User: What chemical problem does this site pose for a binder?

Reply: The target is a MalQ N-terminal beta-sandwich domain-containing protein from Pasteurellaceae. Its site mixes exposed strand backbone, nonpolar side chains and charges of both signs, so a binder has to cover greasy surface without stranding polar groups. All structures and outcomes here are computed, and none has been tested experimentally.

User: The binder is a nanobody, and both chains are numbered sequentially.
Target: MKKSTQGRSLVPAQKTITHNQPLYIPLFLADPTQKKQVVWELAFEDGSRDSGKAKRNAINIPKGLPVGKHKFTIIAGEPLLSKGHKLYYCDLTVTP
Starting nanobody: EVQLVESGGGLVQAGDSLRLSCTASGRTSSIYGIAWFRQAPGKEREFVSVIDGFTLSTDYADSVRGRFSISADSAKNTVYLQMNSLKPEDTAVYYCAVSDDYNIRRWRRRSAYAHWGQGTQVTVSS

A model of the two together, with the target as the first chain:
């Protein structure tokens, strides 16, 4: 595991939202090239998955995420090169 | 514009192996998913395998899992499909396709792919 990534992480290590709130992560990167190529994955408690591209300045996943404890991962890097990408992990709790 | 060129198809016998290549050129900065599909005569184009352009994670259709392996050489902008233990039912035109969206759930669907190669014929005789 990469140590201390949460000190410069794109996402808090834990986040709680309600089912009626979007998952919104503003992207304030020190390195603009990382911000340019950012994607995300959600692994839901039931084993299903979702994914998408970040917008220019944020990840904004519409409201309606299922209630539960999920794994949210941000991936920053260059596609097709696979080298140099970074993973940022967030334990996401969605409440009623 | 991205361009995709497949190669490596041919005529082989059942049980043989064959490796397909797909080389991407042009605007490659938006390639998120790189997939192989195949189309047998009279059938719809079907998903074979996909590799995630970021993580290199892979997925396979059940009919090829354990026999086929997808991989990438990022320095060459090339994706490979290693096809082992080939069967006559693997006979098809194989197409490389790329998705410019990071919607992993949709990567098994043809509709996720806007850019396709010309295809390469694989024929497996008994």
């Amino acid at each position: 595991m990469k140590k201390s990534t949460q000190g410069r992480s794109l996402v808090p290590a834990q986040k709680t939202i309600t089912h009626n709130q979007p998952l919104y992560i503003p992207l304030f990167l020190a390195d603009p090239t990382q911000k340019k190529q950012v994607v995300w994955e959600l692994a839901f408690e039931d084993g299903s998955r979702d994914s998408g591209k970040a917008k220019r300045n944020a990840i904004n996943i519409p409201k309606g995420l299922p209630v539960g404890k999920h794994k949210f991962t941000i991936i920053a890097g260059e596609p097709l090169l696979s080298k140099g990408h970074k993973l940022y992990y967030c334990d996401l709790t969605v409440t009623p | 514009e991205v361009q995709l060129v497949e190669s490596g198809g041919g005529l082989v016998q059942a049980g043989d192996s064959l490796r397909l290549s797909c080389t991407a050129s042009g605007r490659t900065s938006s390639i998120y998913g790189i997939a192989w599909f195949r189309q047998a005569p009279g059938k719809e184009r079907e998903f074979v395998s996909v590799i995630d352009g970021f993580t290199l994670s892979t997925d396979y259709a059940d009919s090829v899992r354990g026999r086929f392996s997808i991989s990438a050489d990022s320095a060459k902008n090339t994706v490979y499909l290693q096809m082992n233990s080939l069967k006559p039912e693997d006979t098809a035109v194989y197409y490389c396709a790329v998705s410019d969206d990071y919607n992993i759930r949709r990567w098994r669907r043809r509709s996720a792919y806007a850019h396709w190669g010309q295809g390469t014929q694989v024929t497996v005789s008994s």

What does Y32W+F54Y+I104K do in the first round?

Reply: It ranks far worse, so the start remains the parent sequence. In the parent, Y32 hydrogen-bonds to target Q37, F54 rests on target V39, I75, E78 and P79, and I104 lies against target E41 and S51. The variant has no reliable pose, and no single change can be blamed.

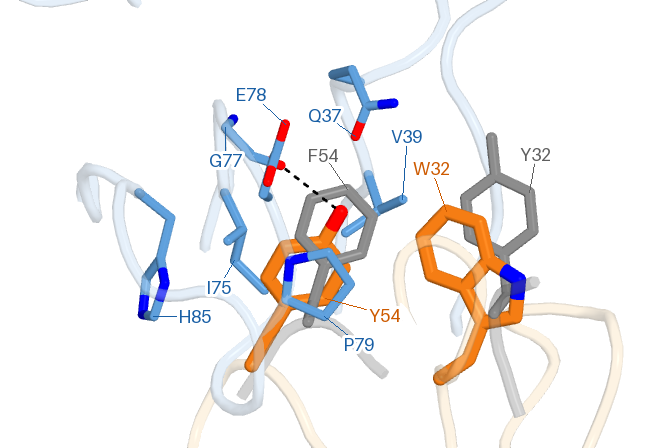
F54Y and Y32W near target Q37, V39, I75 and P79, with old side chains gray, new ones orange and target residues blue. These views use one predicted model apiece and draw its polar contacts as dashes; only those that persist from model to model count as bonds in the text.

User: What about I34W+G53A+F54M?

Reply: The calculation favors it, and it becomes the parent. W34 reaches target L80, where isoleucine had no steady contact. A53 keeps glycine's backbone hydrogen bond to target L80 and adds packing on P79 and L80. M54 still covers target V39, I75 and P79, and gains a backbone hydrogen bond with H85. Fuller nonpolar coverage may explain the gain, though the credit is shared.

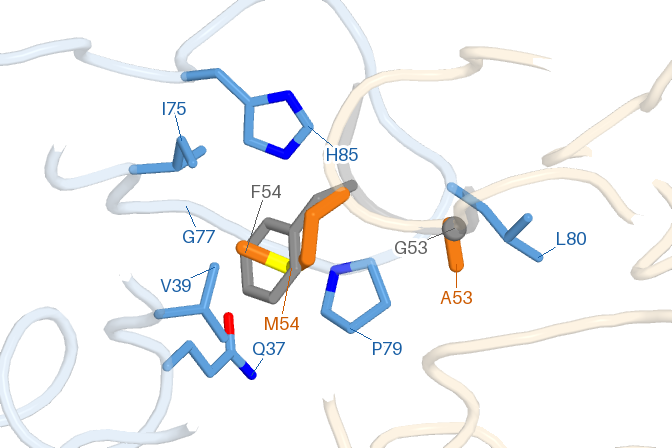
F54M and G53A beside target V39, I75, P79 and L80.

User: And Y32D?

Reply: It is predicted to weaken binding greatly. Tyrosine's packing on target V39, K53 and P79 gives way to a hydrogen bond with Q37 and a salt bridge with K53. Binder A53 also shifts its backbone bond from target L80 to L81. The polar contacts apparently cannot replace the lost packing.

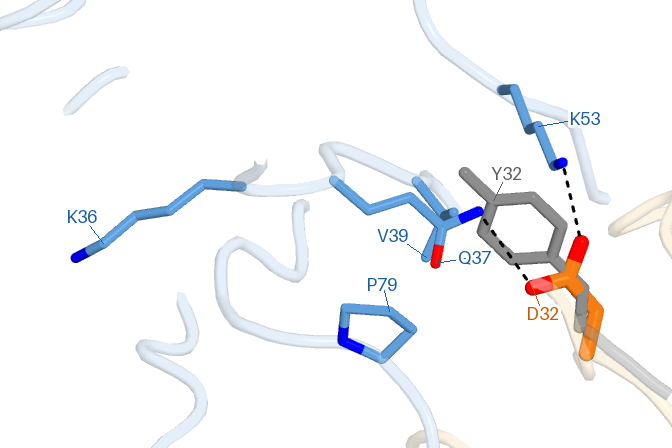
Y32D among target Q37, V39, K53 and P79.

User: How does N103S fare?

Reply: It ranks about the same and is not kept. Either side chain only grazes target S51.

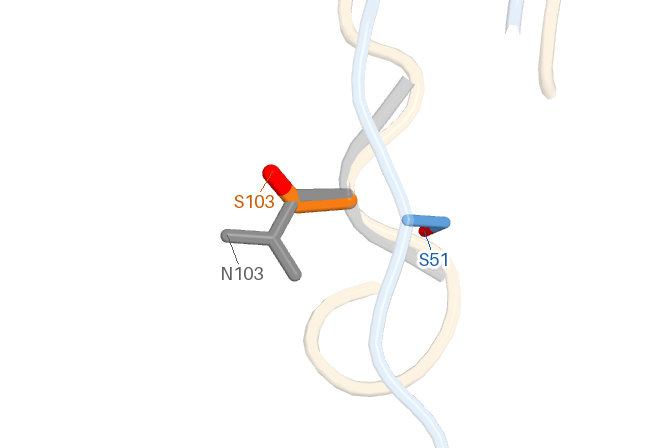
N103S next to target S51.

User: What does T55V do?

Reply: Predicted binding is essentially unchanged, so T55 stays. The similarly shaped threonine and valine both sit against target I75, suggesting that the hydroxyl matters little.

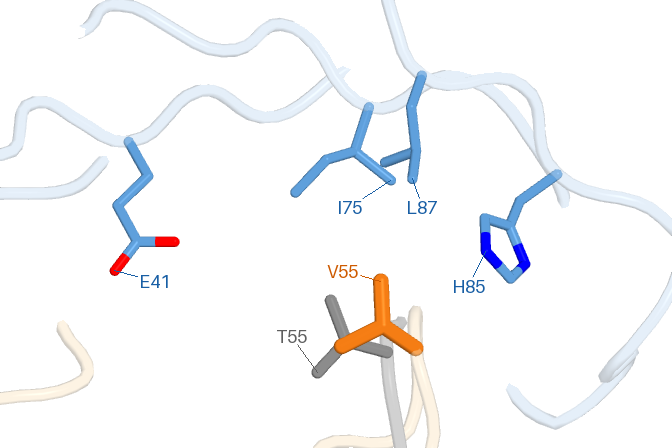
T55V near target E41, I75 and H85.

User: And S29Y+Y102T+I104E?

Reply: The calculation strongly disfavors it. In the parent, S29 only brushes target P79, but Y102 packs on target V39, S51 and G52 and hydrogen-bonds to E41, which binder I104 also touches. Losing the ring or putting an acid beside target E41 could hurt, but the variant's pose is too uncertain to tell.

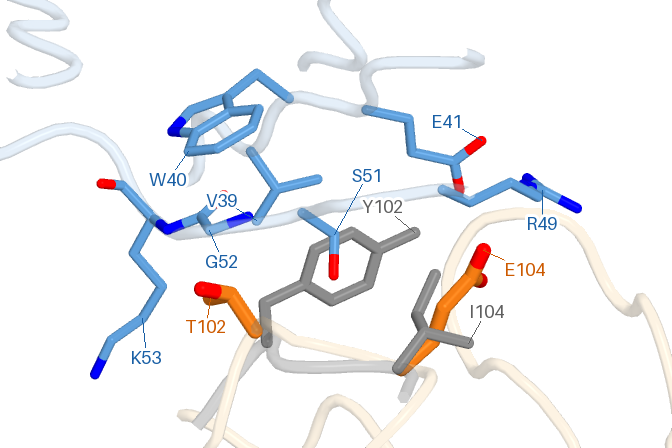
Y102T and I104E, overlaid on the parent's pose, near target V39, E41, S51 and G52.

User: What about I104N alone?

Reply: It ranks far worse. Isoleucine packs on target E41 and S51 and makes a backbone hydrogen bond with S51, whereas the asparagine variant finds no dependable pose. A nonpolar side chain may help seat CDR3 on this strand, which would also fit the rounds containing lysine and glutamate here.

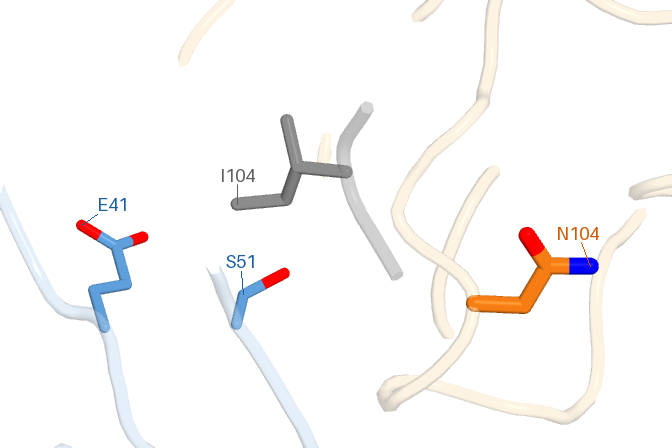
I104N, overlaid on the parent's pose, beside target E41 and S51.

User: How does L56I compare?

Reply: It ranks level with the parent, which stays. The contact moves from target S82 to L81, and binder A53 gains a backbone bond to L81, with no net benefit.

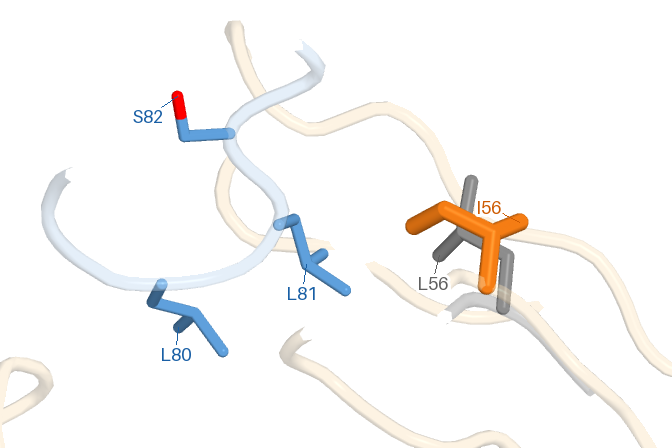
L56I beside target L80, L81 and S82.

User: And D101Y?

Reply: It is predicted to impair binding. Aspartate only skims target K53, and tyrosine makes no steady contact, although binder M54 gains packing on target H85. These contacts do not explain the drop.

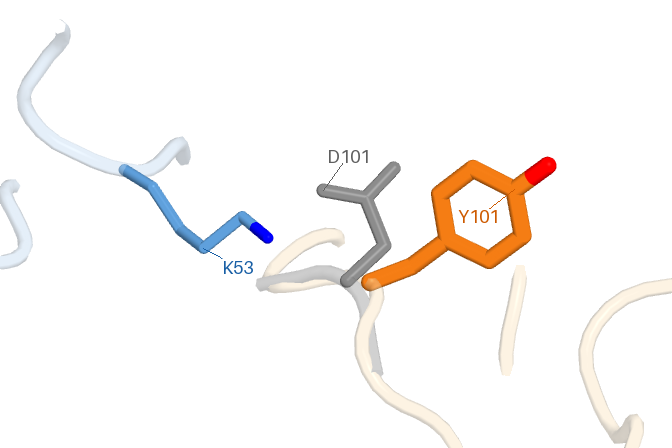
D101Y near target K53.

User: What happens with R105N?

Reply: This change is predicted to strengthen binding and is carried forward. Asparagine keeps the hydrogen bond to the backbone of target R49 but gives up the salt bridge with D50, while binder M54 gains contact with target Q37. Perhaps a short, neutral donor suits a spot beside the positive target R49.

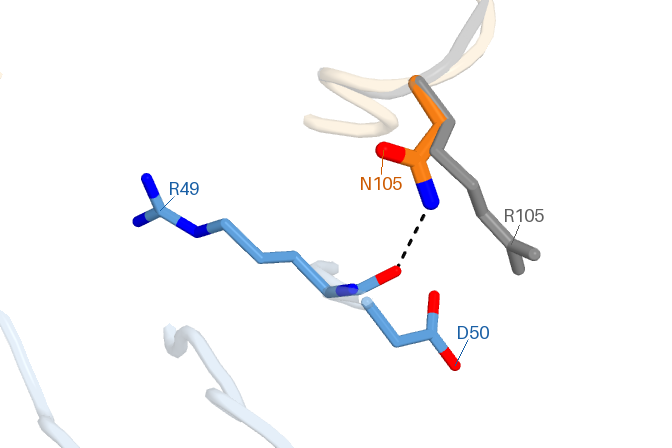
R105N beside target R49 and D50.

User: What does N103S do on this parent?

Reply: Again the ranking hardly moves, and N103 stays. Both residues make only glancing contact with target S51.

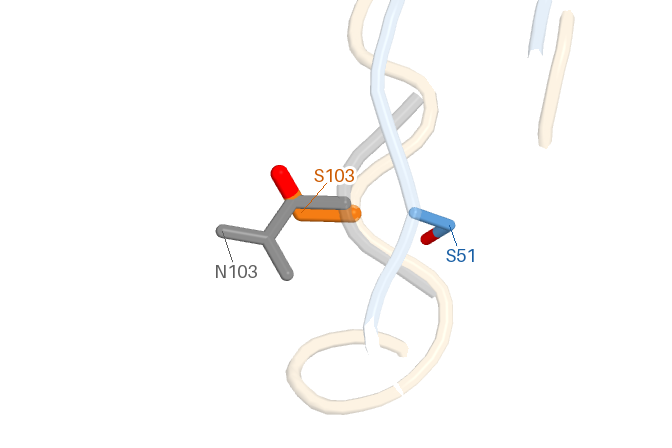
N103S near target S51.

User: And Y32S+A53T+D100W?

Reply: It ranks far worse, with no trustworthy pose. In the parent, Y32 covers target Q37, V39 and K53, A53 fits against target P79 and L80, and D100 makes a backbone hydrogen bond with target K53. Lost packing or crowding could be responsible, but the changes cannot be separated.

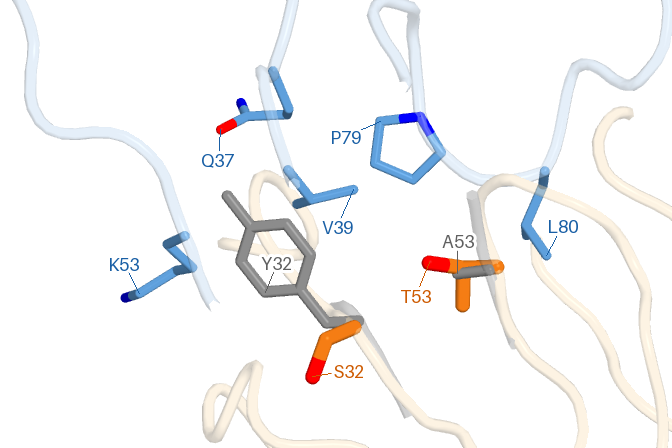
A53T and Y32S, overlaid on the parent's pose, near target Q37, V39, K53, P79 and L80.

User: What about L56Y?

Reply: The calculation has no real preference, so leucine stays. Tyrosine keeps the packing on target S82, and both it and binder S74 gain hydrogen bonds to the backbone of target L80. Added bonds need not bring a net gain, possibly because they replace bonds to water.

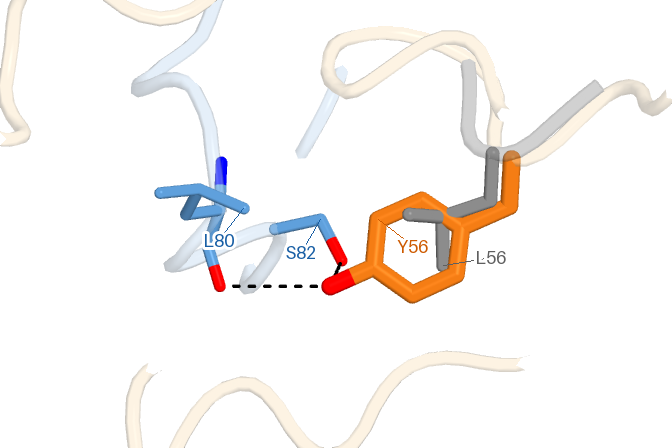
L56Y beside target L80 and S82.

User: How does Y32F+D100H+Y102G do?

Reply: It is heavily disfavored by the calculation and has no settled pose. It removes the hydroxyl that bonds to target Q37, replaces the residue bonded to K53, and deletes the ring lying on V39, S51 and G52. That deletion is a plausible cause, but it is not isolated.

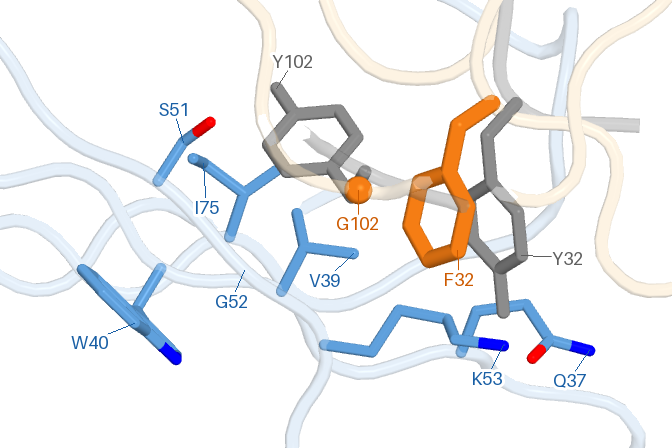
Y102G and Y32F, overlaid on the parent's pose, near target Q37, V39, S51, G52 and K53.

User: And D101P?

Reply: It ranks worse. Like aspartate, proline hardly meets target K53. Binder D100 gains a salt bridge with that lysine, while binder M54 loses target Q37. Since tyrosine also ranks worse here, D101 may support the loop's shape or supply useful nearby charge.

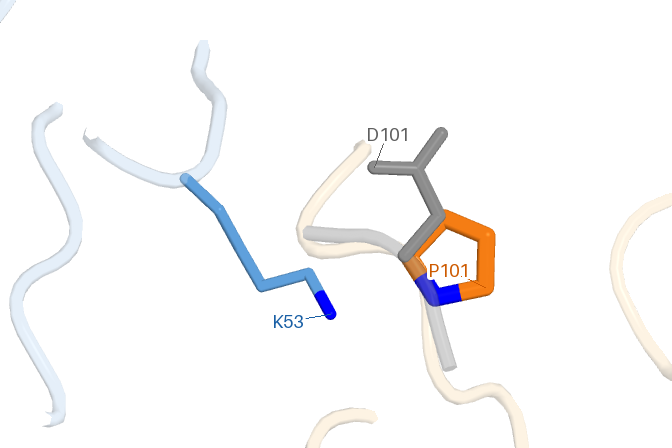
D101P near target K53.

User: What does Y102F do?

Reply: It is predicted to impair binding severely. Without the hydroxyl, the hydrogen bond to target E41 disappears, along with packing on V39 and the backbone pairing with G52. Binder Y32 also loses target V39 and K53, and binder W34 loses target L80. The hydroxyl seems to hold the ring in place, and with it much of the interface.

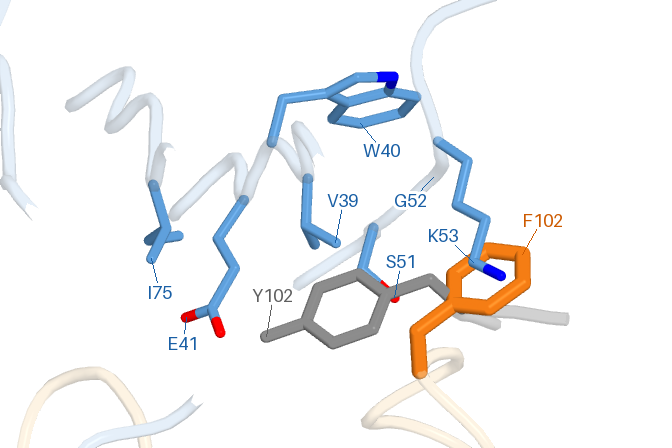
Y102F among target V39, E41, S51, G52 and K53.

User: And Y32L?

Reply: It is predicted to improve binding and becomes the parent. Leucine gives up the hydrogen bond to target Q37 but still packs on Q37, V39 and K53. Binder S29, M54 and Y102 gain contacts with target K35, A76 and E41 respectively, while binder I104 loses E41. Taken with the aspartate result, this suggests that compact nonpolar packing matters more here than polar bonds.

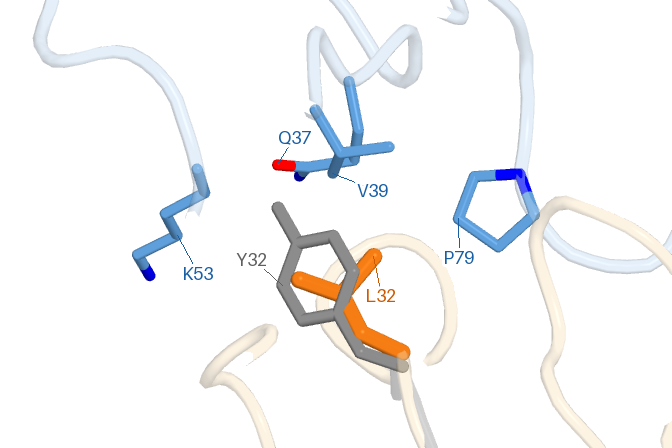
Y32L among target Q37, V39, K53 and P79.

User: What about M54L+N103G+R110P?

Reply: It ranks far worse and is dropped. L54 keeps most of methionine's contacts, losing target A76 and gaining a backbone bond with H85. Binder position 103 stays marginal, and 110 has no steady contact either way. However, binder Y102 loses its packing and backbone pairing with target G52. Glycine or proline may reshape CDR3, though no change is isolated.

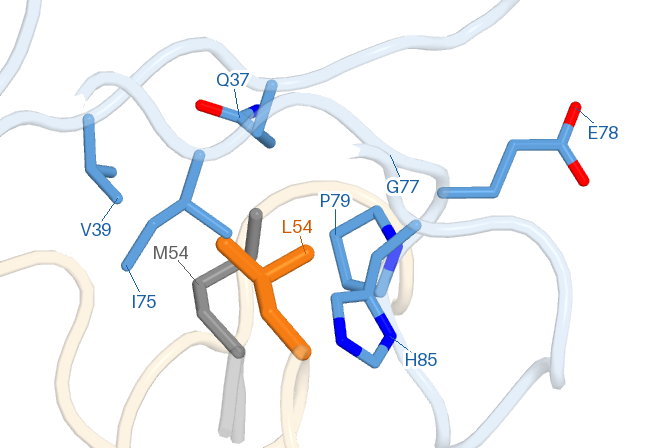
M54L near target Q37, V39, I75, G77 and P79.

User: Which design is best overall?

Reply: The one carrying Y32L+I34W+G53A+F54M+R105N ranks far better than the start, with a confidently predicted interface.
Final nanobody: EVQLVESGGGLVQAGDSLRLSCTASGRTSSILGWAWFRQAPGKEREFVSVIDAMTLSTDYADSVRGRFSISADSAKNTVYLQMNSLKPEDTAVYYCAVSDDYNINRWRRRSAYAHWGQGTQVTVSS

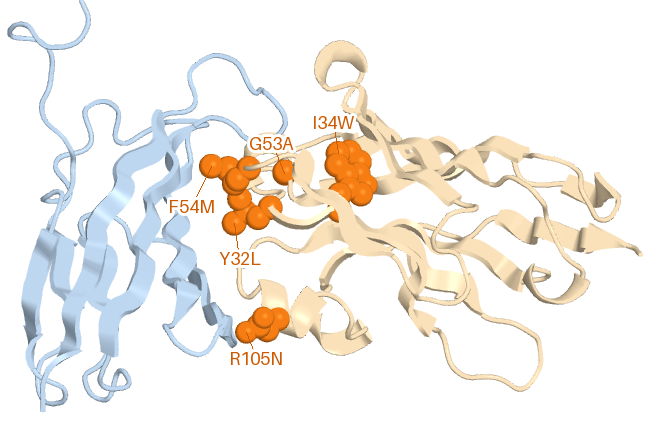
The final complex, with the target pale blue, the binder pale orange and side chains that differ from the start as orange spheres.

User: So what does this target want from a binder?

Reply: The predictions favor nonpolar coverage beside well-placed hydrogen bonds. In CDR3, they favor tyrosine at 102, bonding to target E41 and pairing with the G52 backbone, isoleucine at 104 against target S51, and a neutral donor at 105 for the target R49 backbone.

In CDR1 and CDR2, they favor leucine at 32 over target Q37, V39 and K53. Binder W34, A53 and M54 are favored as a group, covering target V39, I75, P79 and L80. Binder positions 55, 56 and 103 tolerate the changes tried.

The calculation disfavors a negative charge at 32, a polar residue at 104, tyrosine or proline in place of D101, and loss of the Y102 hydroxyl. An extra salt bridge or hydrogen bond does not by itself predict stronger binding.